The starting design is an antibody Fv that sits against helices and an adjoining loop of its target, a tautomerase family protein from Pseudomonadota. All structures and binding verdicts here are predicted, not measured.

Target sequence: MPLVRISLLRGKSRAYRNAIAENVYQALRERFNVPEDDRFMVITEHDPEELIFSRSYMGMARTDDFVLIQLTVSNTRTQAQKNALYARIVERLQQDPGIAPDDVMISLVEGDKGNWSFGQGLAQYVM

Starting design: VH: EVQLVQSGAEVKKPGSSVKVSCKASGGDFRQFYMSWVRQAPGQGLEWMGVIVPLFGSTDYAQKFQGRVTITADESTSTAYMELSSLRSEDTAVYYCARMNYSASPDDPSYWGQGTLVTVSS VL: NFMLTQPHSVSESPGKTVTISCTRSSGDIAVWGVQWYQQRPGSAPTTVIYRGDKRPSGVPDRFSGSIDSSSNSASLTISGLKTEDEADYYCQSIDYETQSFVFGGGTKLTVL

Numbering runs sequentially along each chain. Heavy-chain Q31, Y33 and F55 gather around target loop residue M58, while heavy-chain S102 and S104 hydrogen-bond to target D102. Light-chain D28, V31, W32, Y96, E97 and Q99 line the target's helical stretch from N83 to Q95. Each variant is built on the best design so far, called the parent.

## Variant 1

Problem: Could you kindly advise whether light-chain Y96A weakens or strengthens the grip on the target?

Solution: It strengthens the predicted grip, and Y96A is carried forward. The CDR-L3 tyrosine rests against target A87, which alanine only grazes. Hydrogen bonds from heavy-chain Q31 to the target M58 backbone and from heavy-chain S104 to target D102 also disappear. These losses do not explain the gain, though a smaller side chain may seat more easily against the helix.

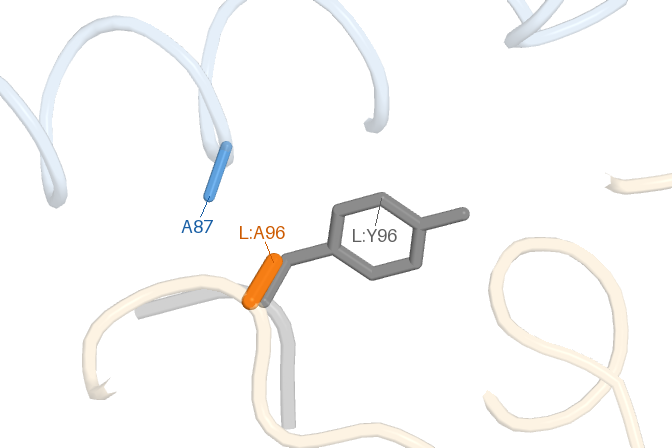
Light-chain Y96A beside target A87, with the old side chain gray, the new one orange and the target blue. The close-ups each come from a single predicted structure, whose polar contacts are dashed; the description keeps to bonds found in a majority of the models.

## Variant 2

Problem: Tell me whether heavy-chain V52L with light-chain E97T affects binding.

Solution: It seems to: predicted binding weakens, so the parent stays. In CDR-H2, leucine presses on target M58, which valine only brushes. In CDR-L3, threonine keeps the contact with target A84 and adds a backbone hydrogen bond to N83. Target E91 gains packing and a hydrogen bond from light-chain W32 but loses packing from light-chain D28. Added bulk or lost charge may outweigh the new contacts.

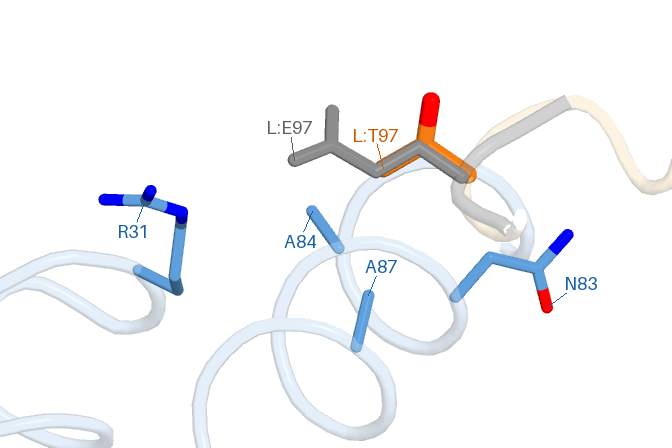
Light-chain E97T with target R31, N83, A84 and A87.

## Variant 3

Problem: Real talk, is heavy-chain F32H bad news for binding?

Solution: No, the prediction is neutral, and the parent is kept. Neither ring at this CDR-H1 position makes lasting contact with the target, which may explain the tolerance. Neighbouring heavy-chain Q31 regains its hydrogen bond to the target M58 backbone without evident benefit.

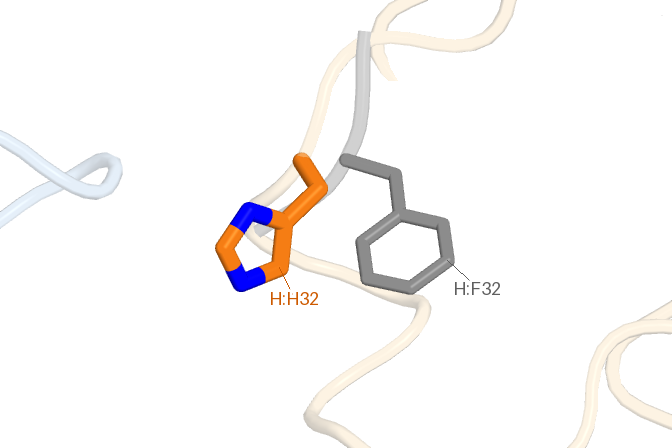
Heavy-chain F32H, with no target residue near enough to draw.

## Variant 4

Problem: Could you say whether the binder attaches better after light-chain D28K and V31H?

Solution: No, it is predicted to attach far less well, and both are dropped. In the parent's CDR-L1, D28 hydrogen-bonds to target E91 and Q95, while V31 nestles against target E91 and Q94. The variant cannot be placed reliably, so its contacts are unknown. Reversing a charge or substituting a ring for compact valine could each upset this fit.

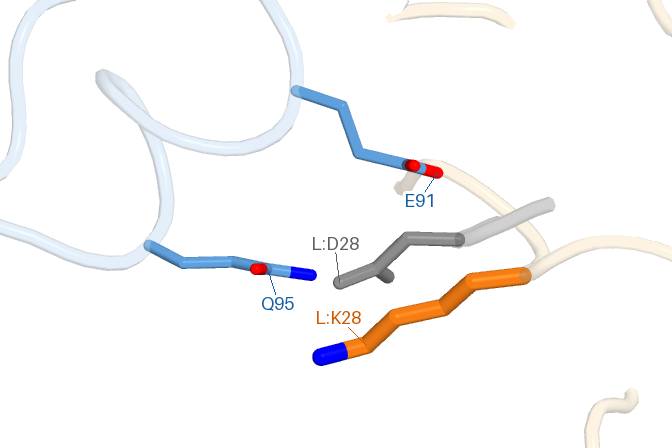
Light-chain D28K, laid onto the parent's pose, with target E91 and Q95.

## Variant 5

Problem: Following heavy-chain Y33F and F55V, how does the binder compare with the parent?

Solution: Its modelled binding is far worse, so the parent stands. Y33 in CDR-H1 and F55 in CDR-H2 both lie against target M58, and aromatic rings suit methionine's polarizable sulfur. With one hydroxyl and one ring removed, no dependable pose emerges. Losing the ring is a plausible cause, but the pair does not isolate it.

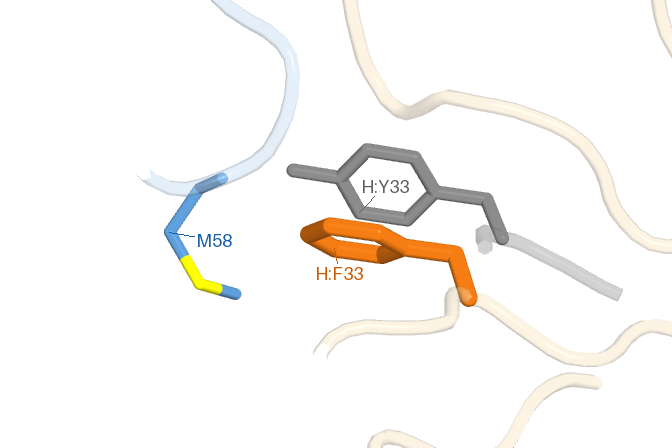
Heavy-chain Y33F beside target M58.

## Variant 6

Problem: Estimate whether heavy-chain A103K with light-chain G27R improves, impairs or maintains binding.

Solution: It likely impairs binding, with a large predicted loss, and neither is kept. A103 in CDR-H3 skims target D102, and G27 in CDR-L1 skims target E91. Positive charges near these acids look attractive, yet the variant finds no convincing placement. Perhaps the long side chains lack room, or CDR-L1 needs glycine's flexibility.

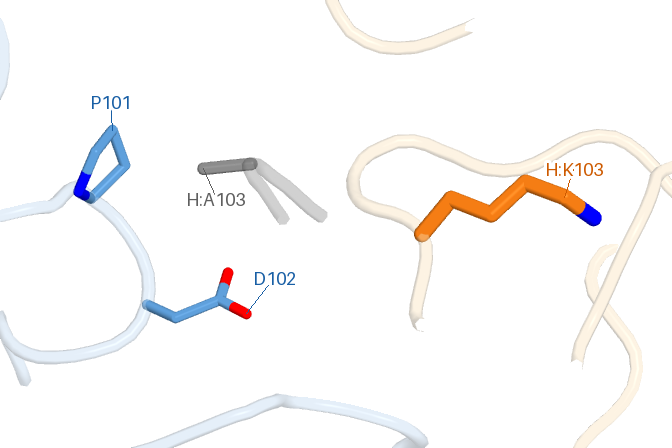
Heavy-chain A103K, laid onto the parent's pose, with target P101 and D102.

## Variant 7

Problem: Do heavy-chain Q31T and A103T weaken or strengthen the binder's grip?

Solution: They strengthen the computed grip, and both join the parent. In CDR-H1, glutamine only brushes target S56, M58 and G59, whereas threonine settles against M58. In CDR-H3, T103 lightly meets target P101 as well as D102. Light-chain W32 gains packing and a hydrogen bond with target E91, while heavy-chain Y33 eases off M58. Threonine's short branch may fit these edges well, though neither replacement can take sole credit.

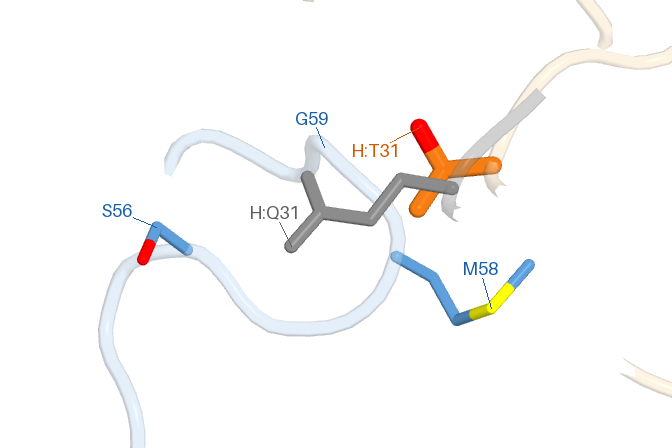
Heavy-chain Q31T with target S56, M58 and G59.

## Variant 8

Problem: Tell me whether light-chain E97V changes how well the binder holds the target.

Solution: It seems to: modelled binding weakens, and glutamate stays. In this parent, E97 of CDR-L3 forms a salt bridge with target R31 and lies against A84 and A87. Valine keeps the A84 contact and adds a backbone hydrogen bond to target N83, but it cannot pair with arginine's charge, which probably contributes to the loss.

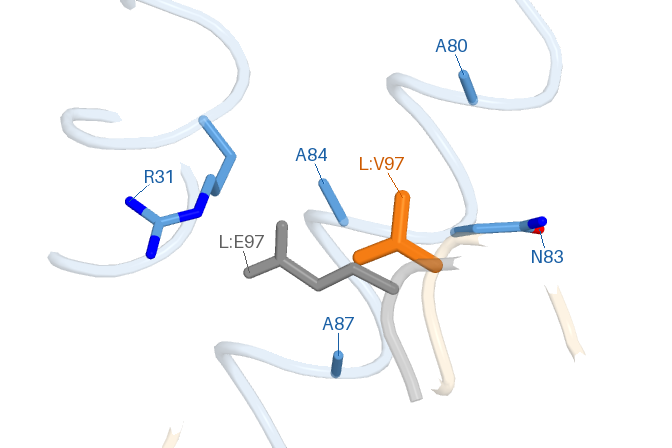
Light-chain E97V with target R31, A80, N83, A84 and A87.

## Variant 9

Problem: Frankly, is heavy-chain P105Y with light-chain V31Q bad news?

Solution: Yes, predicted binding suffers badly, and the parent is unchanged. P105 in CDR-H3 just reaches target G59, and V31 in CDR-L1 fits against target E91 and Q94. The variant has no trustworthy pose to inspect. Tyrosine might crowd the target loop, or the longer, polar glutamine might spoil valine's fit.

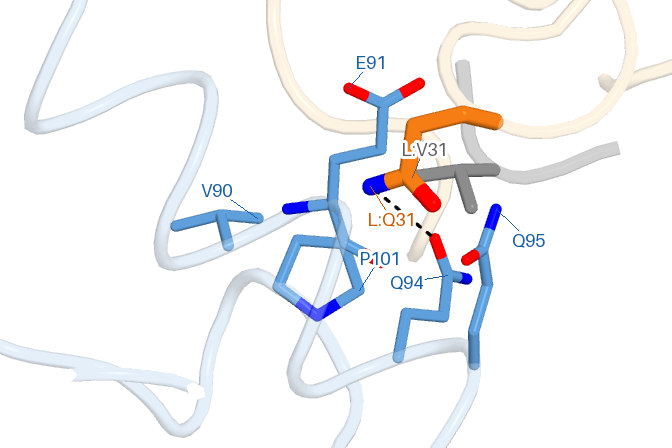
Light-chain V31Q with target V90, E91, Q94, Q95 and P101.

## Variant 10

Problem: Would you say the binder attaches better after heavy-chain Y33W and P105S?

Solution: No, it is expected to attach much less well, so the pair is set aside. The parent's Y33 in CDR-H1 and P105 in CDR-H3 make glancing contact with target M58 and G59, respectively. Neither new residue holds a steady contact, and light-chain W32 loses its packing against target E91. Bulky tryptophan may shift the binder, but this variant cannot separate the two effects.

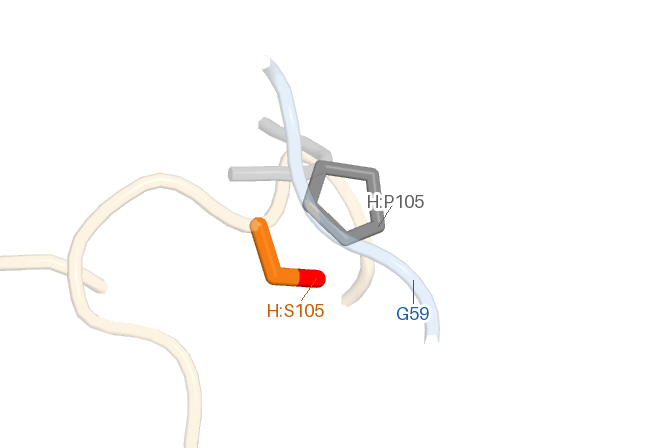
Heavy-chain P105S beside target G59.

## Variant 11

Problem: With heavy-chain T103V and light-chain G27A, how does binding compare with the parent's?

Solution: It is predicted to be far worse, and neither is adopted. In CDR-H3, valine keeps a faint contact with target D102 and loses one with P101. In CDR-L1, alanine grazes target E91 just as glycine does. Such small contact changes do not explain the drop. Threonine's hydroxyl or glycine's backbone freedom may matter.

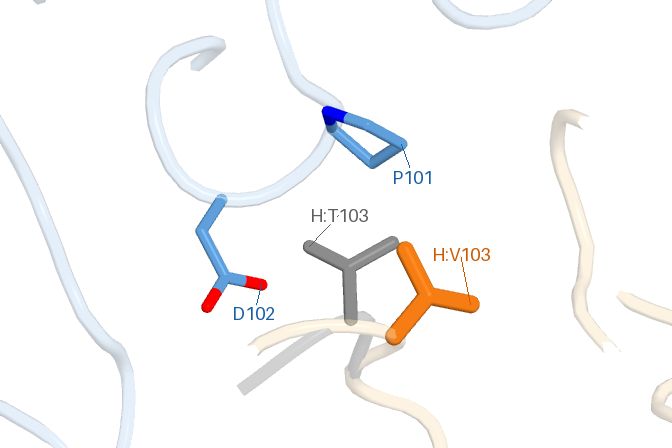
Heavy-chain T103V with target P101 and D102.

## Variant 12

Problem: Estimate whether heavy-chain F32H with P105S improves, impairs or maintains binding.

Solution: The prediction is that binding improves, and this becomes the parent. Position 32 in CDR-H1 still makes no steady contact. In CDR-H3, serine lightly meets target A61 and D102 as well as G59, and neighbouring heavy-chain S104 now rests against D102. Removing proline's constraint may let the loop settle. F32H alone is neutral on an earlier parent, which points toward P105S without excluding a joint effect. Y33W also becomes the likelier culprit in variant 10.

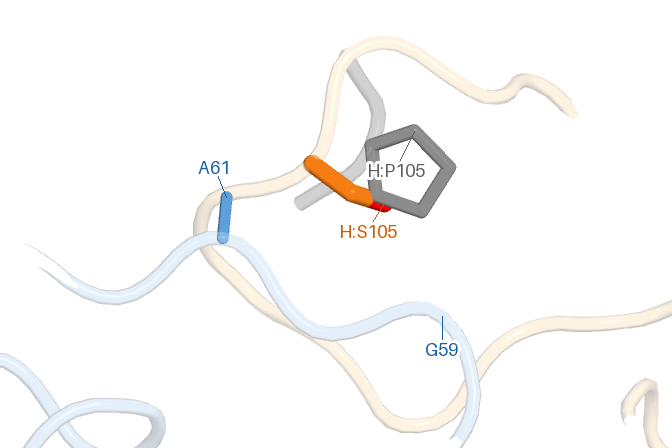
Heavy-chain P105S with target G59 and A61.

## Variant 13

Problem: Could you advise whether light-chain G27Y and V31H loosen or tighten the grip?

Solution: They greatly loosen the predicted grip, so the parent stays. In CDR-L1, G27 sits at the edge of target E91, and V31 leans on E91 and Q94. With rings at both positions, no reliable arrangement is found. The loop may lie too close to the helix to accept such bulk.

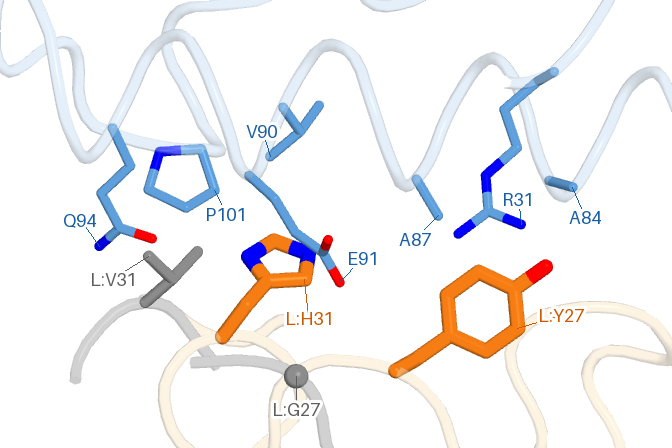
Light-chain V31H and G27Y with target residues including A87, V90, E91 and Q94.

## Variant 14

Problem: Tell me whether heavy-chain N100T with light-chain Q99V affects binding.

Solution: It appears to: computed binding falls sharply, and both are discarded. N100 in CDR-H3 has only slight contact with target G59, as does Q99 in CDR-L3 with target N83, and the variant's placement is uncertain. These contacts hardly explain the loss. Exchanging amides for side chains that branch near the backbone might reshape either loop.

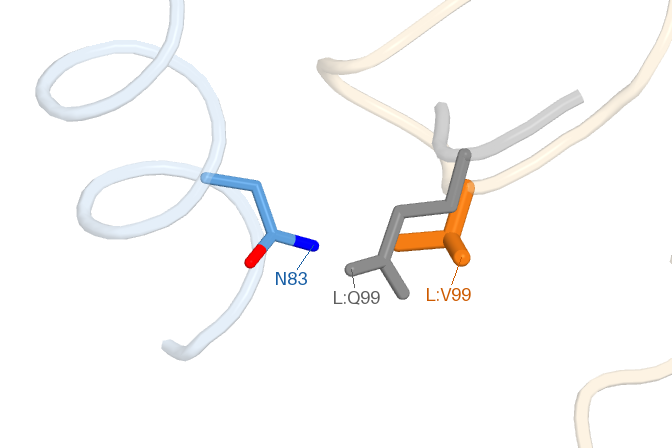
Light-chain Q99V beside target N83.

## Variant 15

Problem: Plainly put, is heavy-chain F55V with light-chain V31A bad news?

Solution: Yes, modelled binding suffers greatly, and the parent is retained. In CDR-H2, valine loses phenylalanine's hold on target M58, while the CDR-L1 alanine still meets target E91 and Q94. Light-chain A96 also loses its packing against target A87, and light-chain E97 its salt bridge with target R31. The missing ring is a reasonable suspect, as in variant 5, though F55V is never tested alone.

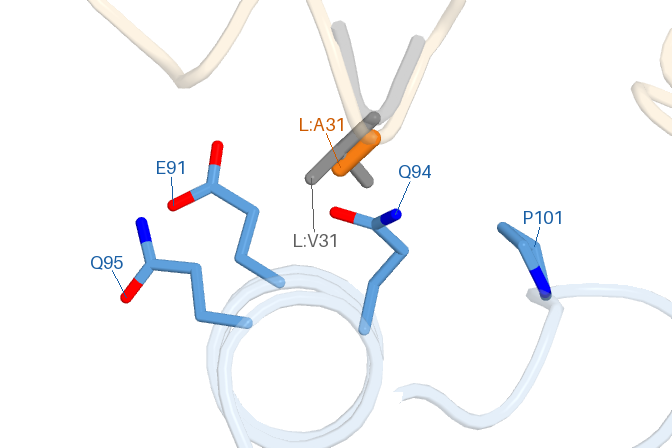
Light-chain V31A with target E91, Q94, Q95 and P101.

## What the target favors

The best design is variant 12, which carries light-chain Y96A and heavy-chain Q31T, F32H, A103T and P105S. It is predicted to bind far better than the start, with a confidently modelled interface.

Final design: VH: EVQLVQSGAEVKKPGSSVKVSCKASGGDFRTHYMSWVRQAPGQGLEWMGVIVPLFGSTDYAQKFQGRVTITADESTSTAYMELSSLRSEDTAVYYCARMNYSTSSDDPSYWGQGTLVTVSS VL: NFMLTQPHSVSESPGKTVTISCTRSSGDIAVWGVQWYQQRPGSAPTTVIYRGDKRPSGVPDRFSGSIDSSSNSASLTISGLKTEDEADYYCQSIDAETQSFVFGGGTKLTVL

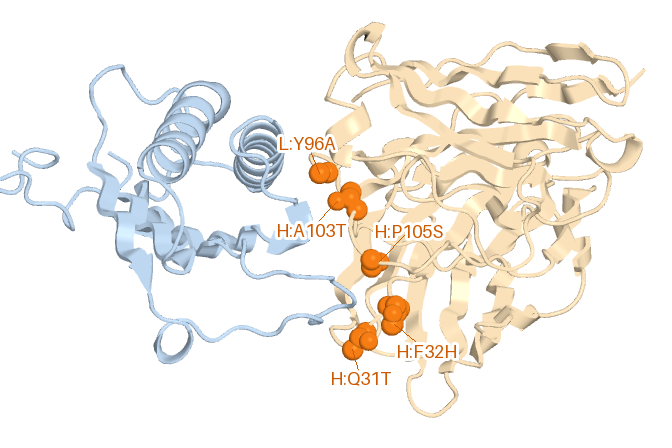
The whole final complex, with the target pale blue, the binder pale orange and side chains that differ from the start as orange spheres.

Along the target helix, the predictions favor a close-fitting light chain. Its D28 hydrogen-bonds to target E91 and Q95, its compact V31 fits against E91 and Q94, and its W32 covers A87 and V90 while hydrogen-bonding to E91. They also favor small alanine over tyrosine at light-chain 96, facing target A87, and an acidic light-chain E97 to pair with target R31.

On the heavy chain, they favor aromatic F55 against target M58 and small polar residues in CDR-H3, where S102 and S104 engage target D102. Threonines at heavy-chain 31 and 103 help as a pair, as do H32 and S105.

The predictions argue against removing the charge of light-chain E97. With less certainty about individual causes, because the replacements come in pairs, they also discourage replacing light-chain G27 or V31, shrinking heavy-chain F55 and enlarging heavy-chain Y33.